User: The target is an AcrR family transcriptional regulator from Helcobacillus: MPKIVDHDQRRSEIADATIRVIARDGIQRTSVRAVLAETGMSSGALRHYFPSHTDLLRFASIHLNARSEGRVRTARLAGHRSPADQVIAMCEALLPLDEPRREDIRAYAQLAALDGADAQYRADAAPGVGRLARICVELLDPSGRLPEDRRRILADRLHWALDGIAAQEVLFPGHMNAATMRSALREVIEDLVREIEAAAAR
The starting binder is a nanobody: QVQLVEYGGGSVQAGGYLRLSCVASGSISNLNYMGWYRQAPGKERELVASIFKYGTKEYADSVKGRFTISRDNAKNTVYLQMNSLKPEDTAVYYCAAARGFIDGPPYWGQGTQVTVSS

Here is the predicted structure of the unmutated complex.
Amino acid sequence: MPKIVDHDQRRSEIADATIRVIARDGIQRTSVRAVLAETGMSSGALRHYFPSHTDLLRFASIHLNARSEGRVRTARLAGHRSPADQVIAMCEALLPLDEPRREDIRAYAQLAALDGADAQYRADAAPGVGRLARICVELLDPSGRLPEDRRRILADRLHWALDGIAAQEVLFPGHMNAATMRSALREVIEDLVREIEAAAAR
Amino acid sequence: QVQLVEYGGGSVQAGGYLRLSCVASGSISNLNYMGWYRQAPGKERELVASIFKYGTKEYADSVKGRFTISRDNAKNTVYLQMNSLKPEDTAVYYCAAARGFIDGPPYWGQGTQVTVSS
Repeated sequence: MPKIVDHDQRRSEIADATIRVIARDGIQRTSVRAVLAETGMSSGALRHYFPSHTDLLRFASIHLNARSEGRVRTARLAGHRSPADQVIAMCEALLPLDEPRREDIRAYAQLAALDGADAQYRADAAPGVGRLARICVELLDPSGRLPEDRRRILADRLHWALDGIAAQEVLFPGHMNAATMRSALREVIEDLVREIEAAAAR
Repeated sequence: QVQLVEYGGGSVQAGGYLRLSCVASGSISNLNYMGWYRQAPGKERELVASIFKYGTKEYADSVKGRFTISRDNAKNTVYLQMNSLKPEDTAVYYCAAARGFIDGPPYWGQGTQVTVSS
């Protein structure tokens, strides 16, 4: 009789391995054979969990998004001394500050390019673009001291700063210094706080 | 409105075990994120473990290999099995839930005390 296996844990392990291969070798080189080599599994064992390569890549994408969302959610729910510190922690969750986050950013870019070719996927995703940054500005200005059009502009500036750092990791992996990224983010957040405080003084 | 109630806290000797549960009730549709956080005196609240509706899990480094999170969607309950407990695990443990990515207000339980004696 086969032993009792936590199938959710096994699926997560396979997805973690698949994400490593995608981040290292790119989506075009992420064959079934490459995933088998990374996991040490037989092809039959892998097909038990994921009948097709498409099923595996879809689950890897879902798993990657859940990992990244989890880091942001954890940063938001942890205790912080100030709203600025909370927002910094939330943004840092998506920056390439260590190898796990660099891996996630590289894999995300590969999977997003594949999904982005689907016009329906793009239409479904469009309302969520920039949502993290909008929530961060809400946390910095909970009483709504800024006009809505200014809040939108500040959120866009934050969003584009985060995307710019992520894009550089994709184009030039490992080029950027973690301390520099943290300093740049802090300055962006401090600028946002100063504008919010200036609006309150008026 | 979402209500979260924790069960299973208490006192135990180092090396012991406890199992926490958290039952969600109310407007519980789309609770995609559930998790456990803890706060020791004089420290900030920190993640212990979290689970998404698709089964993706996250653990704090300090509890990996000792704690296991699981979820029973039919009972709207999340569990934390805590093995090999250490005095540094002593804290108030809070259940947390949220609907989607980072949007909407988070929901918190009242907390349950876990005390681990050396």
Where do they meet?

Model: On a mostly helical surface of the target, centred on the stretch from I62 to L77. Numbering runs sequentially along each chain, not by an antibody scheme. The binder's CDR2 lies against target I62 to G70, while CDR3 reaches R73, R76, R131, L132 and I135. Binder Y33, Y37, P106 and W108 surround target L77. All structures and binding effects here come from computation, not measurement.

User: The starting binder is our working design, and every mutation is in the binder. Rate I102V as positive, negative or null for predicted affinity.

Model: Null, most likely. In CDR3, I102 rests against target V72, R73, L132 and I135, and its backbone hydrogen-bonds to R76. The shorter valine keeps all of this except L132, while binder Y54 loses target I62. A slightly smaller hydrophobic group seems adequate, but I102 stays.

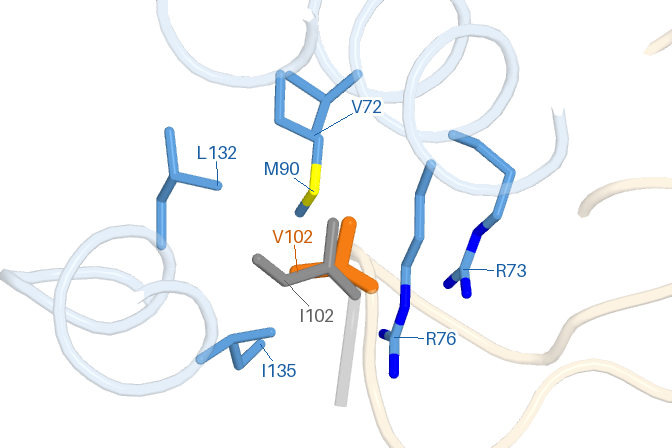
I102V among target V72, R73, R76, L132 and I135, with the old side chain gray, the new one orange and target residues blue. Throughout, dashed lines are the polar contacts of just the one model drawn; a bond that most other predictions lack is treated as absent in the text.

User: Suppose someone swaps in G55N. Is that a predicted upgrade for binding?

Model: Yes, an upgrade. G55 in CDR2 only grazes target S12. Asparagine lies against D8 and Q9 and hydrogen-bonds to Q9, while its backbone bonds to S12. Binder K57 and E58 also gain hydrogen bonds to target Q9 and T74, although binder T56 loses its bond to H63. The amide probably helps secure the loop to this polar helix. G55N joins the working design.

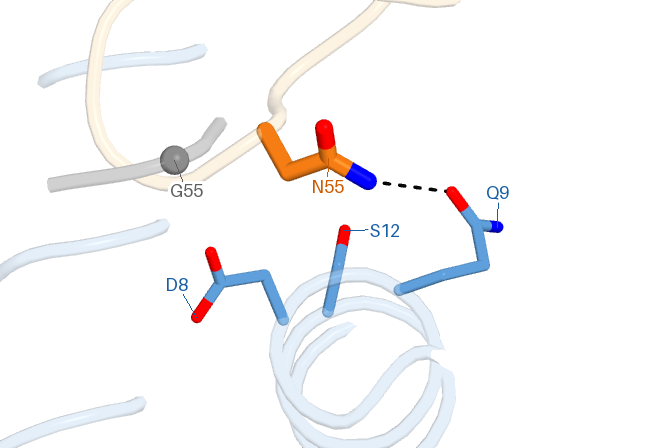
G55N beside target D8, Q9 and S12.

User: Hypothetically, does F101S make predicted binding worse or better?

Model: Much better. In the working design, the F101 ring in CDR3 touches target E69, R131, L132 and I135, whereas serine hardly reaches R73 and R131. Meanwhile, framework E44 gains contact with target G79 and a salt bridge to R81. Shedding the ring may let the binder settle more comfortably, though the local contacts don't explain so large a gain. F101S is carried forward.

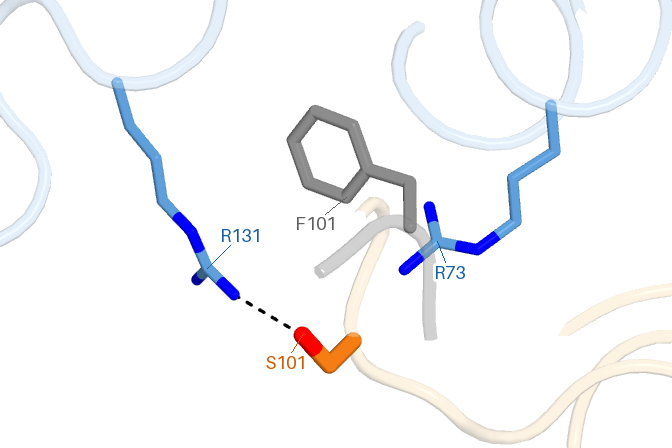
F101S near target R73 and R131, with the old binder laid onto the new pose.

User: Does K57I help or hurt the modelled interaction?

Model: Neither, really. K57 in CDR2 hydrogen-bonds to target Q9, and isoleucine finds no lasting partner. That bond appears dispensable, perhaps because water competes well for a flexible lysine. The working design keeps K57.

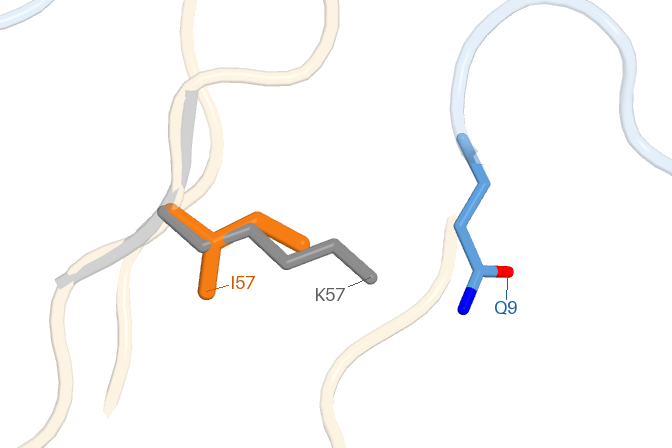
K57I near target Q9.

User: Is the Y54F variant expected to be a stronger or a weaker candidate for binding?

Model: Neither; it seems equivalent. In CDR2, both rings sit against target F59, I62 and A66, although a backbone hydrogen bond to H63 disappears with phenylalanine. The hydroxyl seems to add little on this hydrophobic patch. Y54 stays.

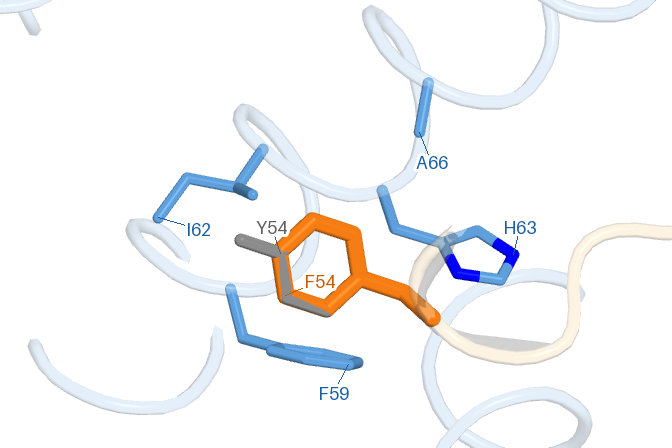
Y54F with target F59, I62, H63 and A66.

User: State whether G100V is predicted to be favourable or unfavourable for binding.

Model: Strongly unfavourable. The backbone of G100 in CDR3 hydrogen-bonds to target R73. With valine, the complex cannot be modelled reliably, so there are no new contacts to interpret. Valine branches close to the backbone and may resist the shape this loop needs. It is dropped.

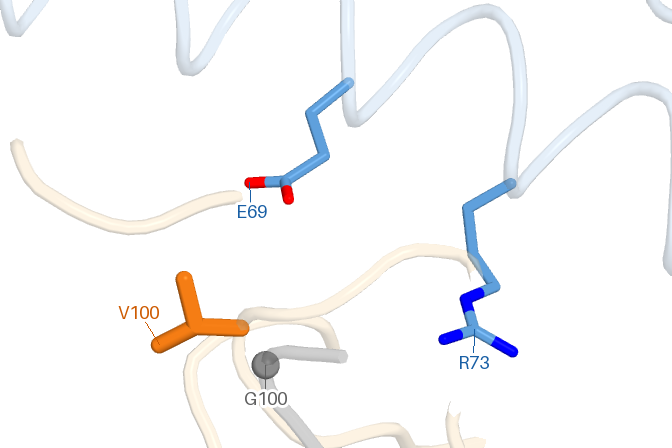
G100V near target E69 and R73.

User: How does T56E rate for predicted affinity: positive, negative or null?

Model: Very negative, most likely. T56 in CDR2 nestles against target H63, A66 and R67. Glutamate keeps R67 and hydrogen-bonds to H63, but leaves A66 and brings its negative charge close to target D16. Binder K53 gains a salt bridge to E69, while binder E44 loses its bridge to R81. Repulsion from D16 is a plausible cause, and T56 stays.

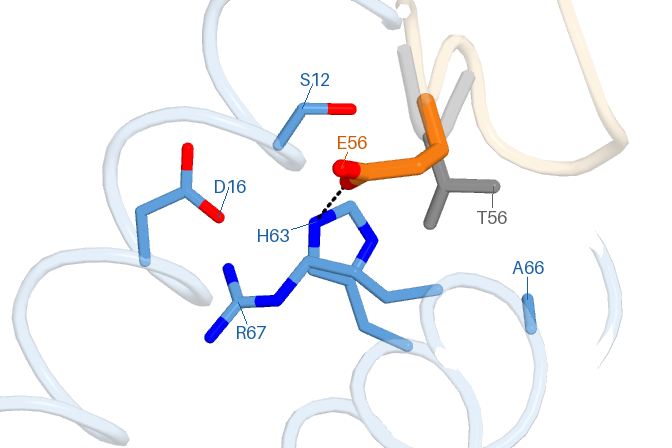
T56E with target S12, D16, H63, A66 and R67.

User: Suppose T56D goes in instead. Is that an upgrade in the predictions?

Model: No, a large downgrade. Aspartate still touches target H63 and R67, but it too gives up A66 and sits near D16. The bridge from binder E44 to R81 goes again, as does binder N55's backbone bond to S12. Acids of either length fare badly, which suggests the charge is the problem. The working design is unchanged.

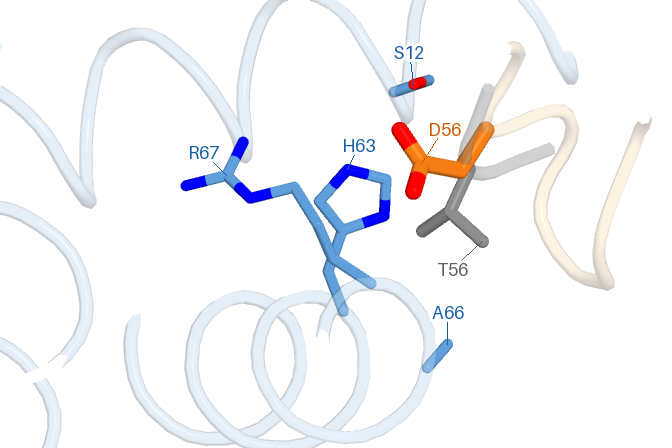
T56D with target S12, H63, A66 and R67.

User: Would K57P make the binder worse or better at binding, as modelled?

Model: Much worse. Proline loses the hydrogen bond to target Q9, but isoleucine does so harmlessly. Here, binder F52 also comes away from target E69 and R73, and binder Y54 from I62. Proline has a constrained backbone and no amide hydrogen, so it probably distorts CDR2. K57 remains.

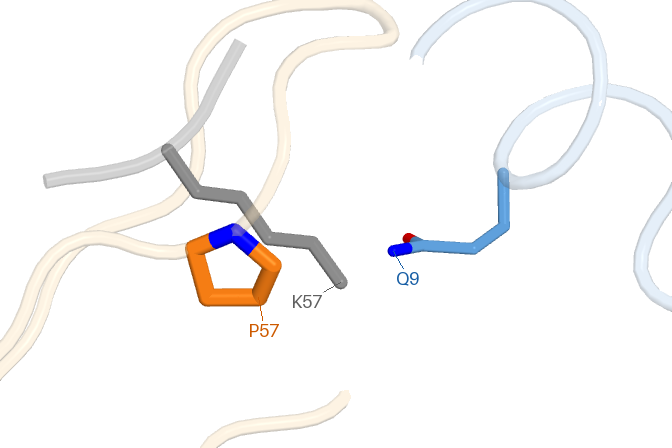
K57P near target Q9.

User: Is G100R expected to help or hurt?

Model: Hurt, and badly. Glycine's backbone bonds to target R73, whereas the arginine variant yields no trustworthy arrangement of the complex. A long, positive side chain may be hard to accommodate beside R73, though that is conjecture. G100 stays.

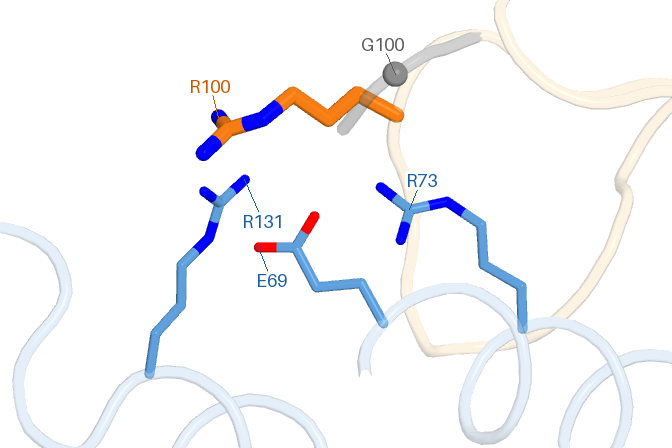
G100R near target E69, R73 and R131, with the variant laid onto the earlier design's pose.

User: Does N55T make a stronger or a weaker candidate in the predictions?

Model: Weaker, it seems. Threonine keeps asparagine's contact with target D8 but loses the hydrogen bonds to Q9 and S12. Binder F52 also slips off target E69 and G70. Being polar is apparently not enough without the reach of the amide. N55 is retained.

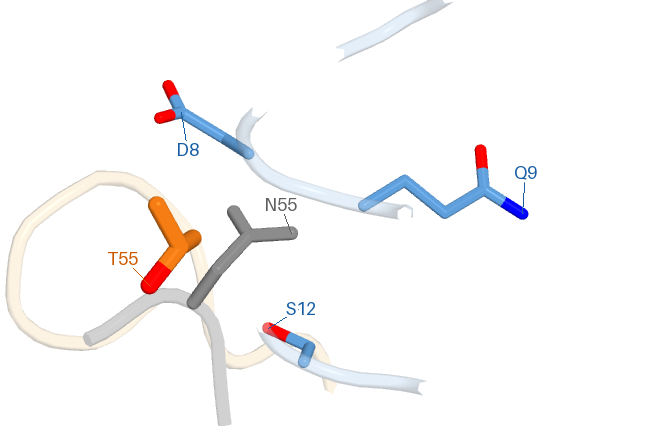
N55T beside target D8, Q9 and S12.

User: State the expected effect of T56V on binding: favourable or unfavourable?

Model: Favourable. Valine has nearly threonine's shape, with a methyl in place of the hydroxyl, and touches the same target H63, A66 and R67. Threonine makes no hydrogen bond to the target in the working design, so a nonpolar group may be easier to bury here. Binder K53 also gains a salt bridge to target E69, though T56E shows that this bridge does not guarantee a gain. T56V enters the working design.

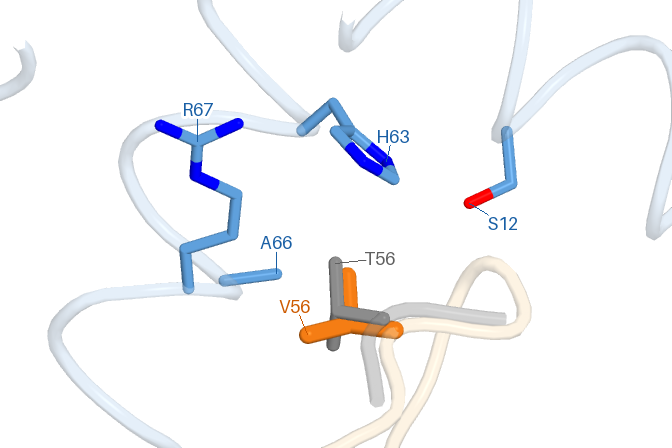
T56V with target S12, H63, A66 and R67.

User: Rate S101G for computed affinity: positive, negative or null.

Model: Null, most likely. In the current working design, S101 hydrogen-bonds to target R131. Glycine instead bonds to R73 through its backbone, and binder I102 shifts from R73 toward E69 and V72. Smallness may matter more at 101 than any particular bond. S101 stays.

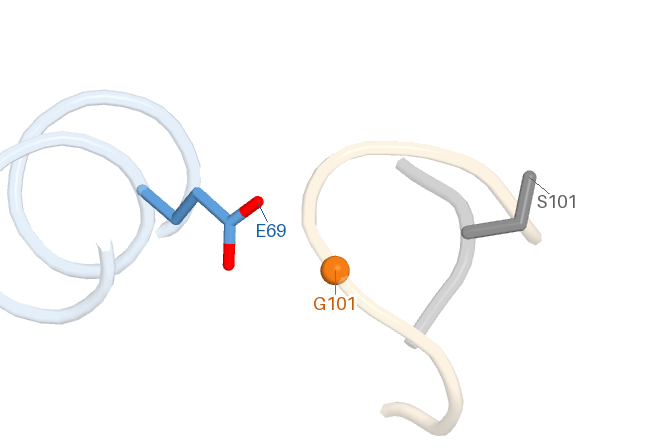
S101G near target E69, with the old binder laid onto the new pose.

User: Suppose someone swaps in Y54V. Would the modelled binding be upgraded?

Model: No, a downgrade. Tyrosine covers target F59, I62 and A66. Valine keeps only F59 of these, adding contact with D8 and a backbone bond to S12. Binder N55 and K57 lose their bonds to S12 and Q9, respectively. Since phenylalanine is tolerated, the patch probably needs a broad ring to cover it. Y54 remains.

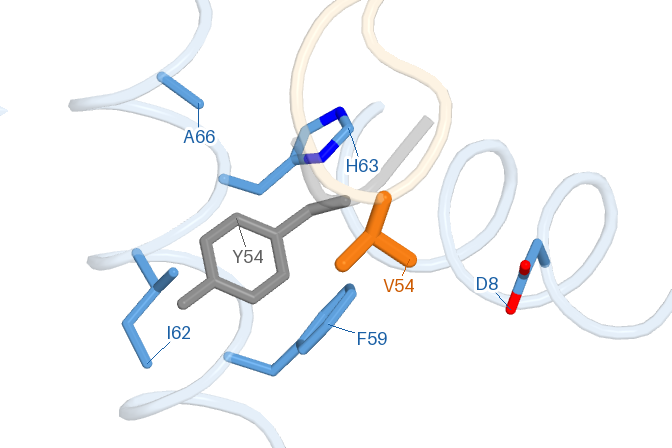
Y54V with target D8, F59, I62, H63 and A66.

User: Hypothetically, is predicted binding worse or better with N55S?

Model: Much worse. Serine touches target D8 and hydrogen-bonds to its backbone, but asparagine's bonds to Q9 and S12 are gone. So are binder K53's salt bridge to E69 and binder R99's backbone bond to R73. As with threonine, a short hydroxyl side chain seems unable to replace the amide. N55 stays.

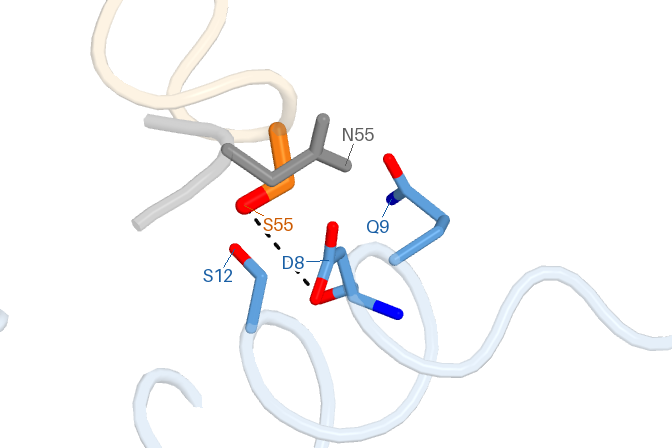
N55S beside target D8, Q9 and S12.

User: Would I102R help or hurt the computed interaction?

Model: Hurt, severely. Isoleucine tucks against target R73, L132 and I135, with its backbone bonded to R76. With arginine, no dependable binding position emerges. A spot that accepts isoleucine or valine probably has little tolerance for a bulky positive group among the target's own arginines. I102 is kept.

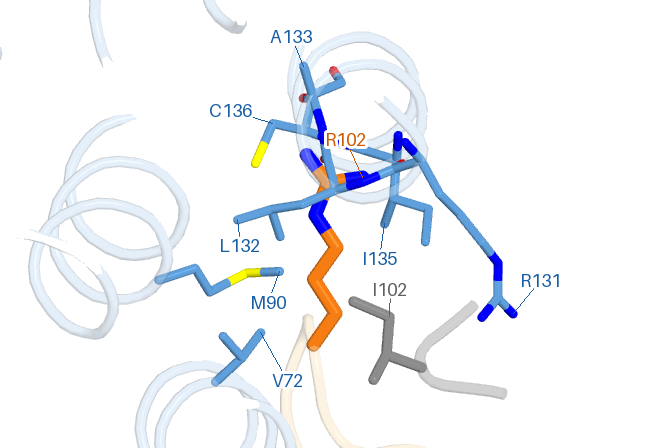
I102R with target V72, M90, R131, L132 and I135, the variant laid onto the earlier design's pose.

User: Is G100N a stronger or a weaker candidate, going by the predictions?

Model: Neither; it seems equivalent. Asparagine preserves glycine's backbone hydrogen bond to target R73, with only modest shifts elsewhere. So position 100 can carry a side chain. Asparagine, like glycine, adopts unusual backbone angles more readily than valine or arginine, which could explain the pattern. G100 stays.

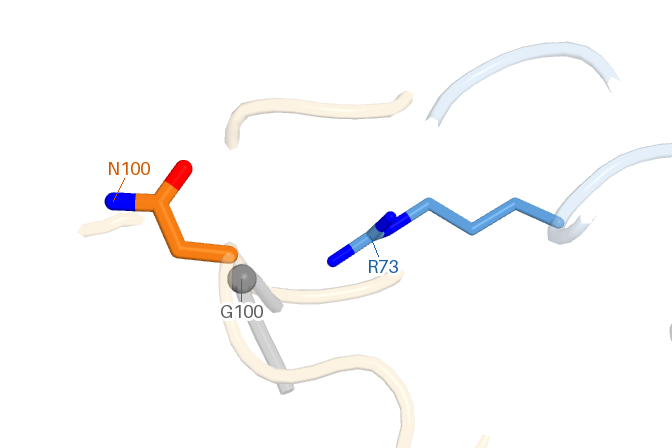
G100N beside target R73.

User: State whether R99E is expected to be favourable or unfavourable.

Model: Neither; it looks neutral. R99 in CDR3 bonds to target R73 through its backbone, while glutamate makes only marginal contact there. Reversing the charge changes little, suggesting that this side chain contributes little to the interface. R99 is kept.

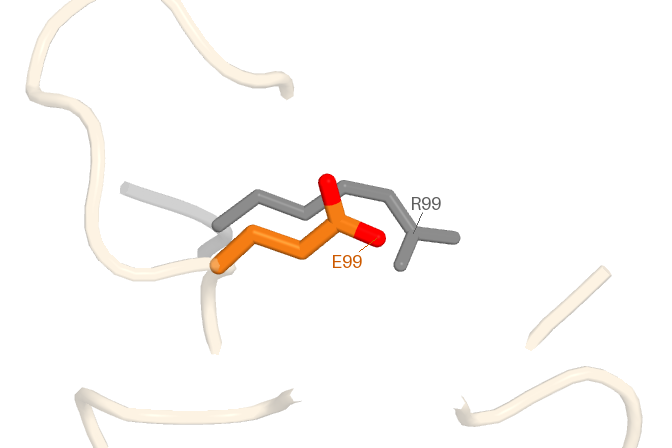
R99E, with no target residue close enough to be drawn.

User: Which design comes out best overall?

Model: The one carrying G55N, T56V and F101S. Its interface is modelled with confidence, and it is predicted to bind far better than the start.
Its sequence is: QVQLVEYGGGSVQAGGYLRLSCVASGSISNLNYMGWYRQAPGKERELVASIFKYNVKEYADSVKGRFTISRDNAKNTVYLQMNSLKPEDTAVYYCAAARGSIDGPPYWGQGTQVTVSS

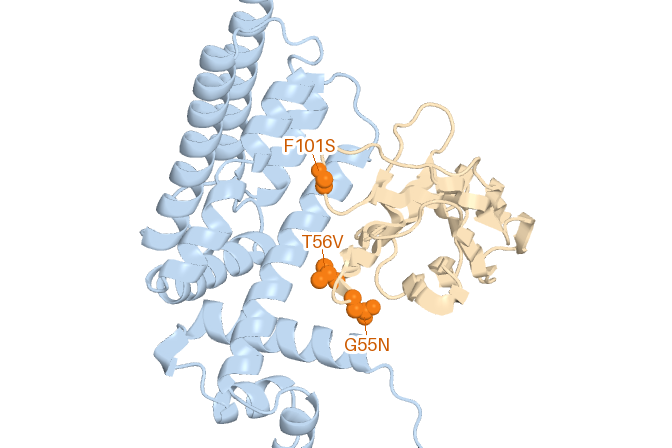
The whole final complex, with the target pale blue, the binder pale orange and the side chains that differ from the start as orange spheres.

User: What does this target want from a binder?

Model: In CDR2, the predictions favour an aromatic ring at 54 against target F59, I62 and A66, asparagine at 55 for Q9 and S12, and a compact nonpolar side chain at 56 against H63, A66 and R67. In CDR3, they favour glycine or asparagine at 100 with its backbone bonded to target R73, serine or glycine at 101, and isoleucine or valine at 102 near I135. Binder Y33, Y37, P106 and W108 enclose target L77 in the final model as at the start, although no trial tests them.

The predictions leave some freedom at 57 and 99. They argue against valine at 54, serine or threonine at 55, acids at 56 near target D16, proline at 57, valine or arginine at 100, phenylalanine at 101 and arginine at 102.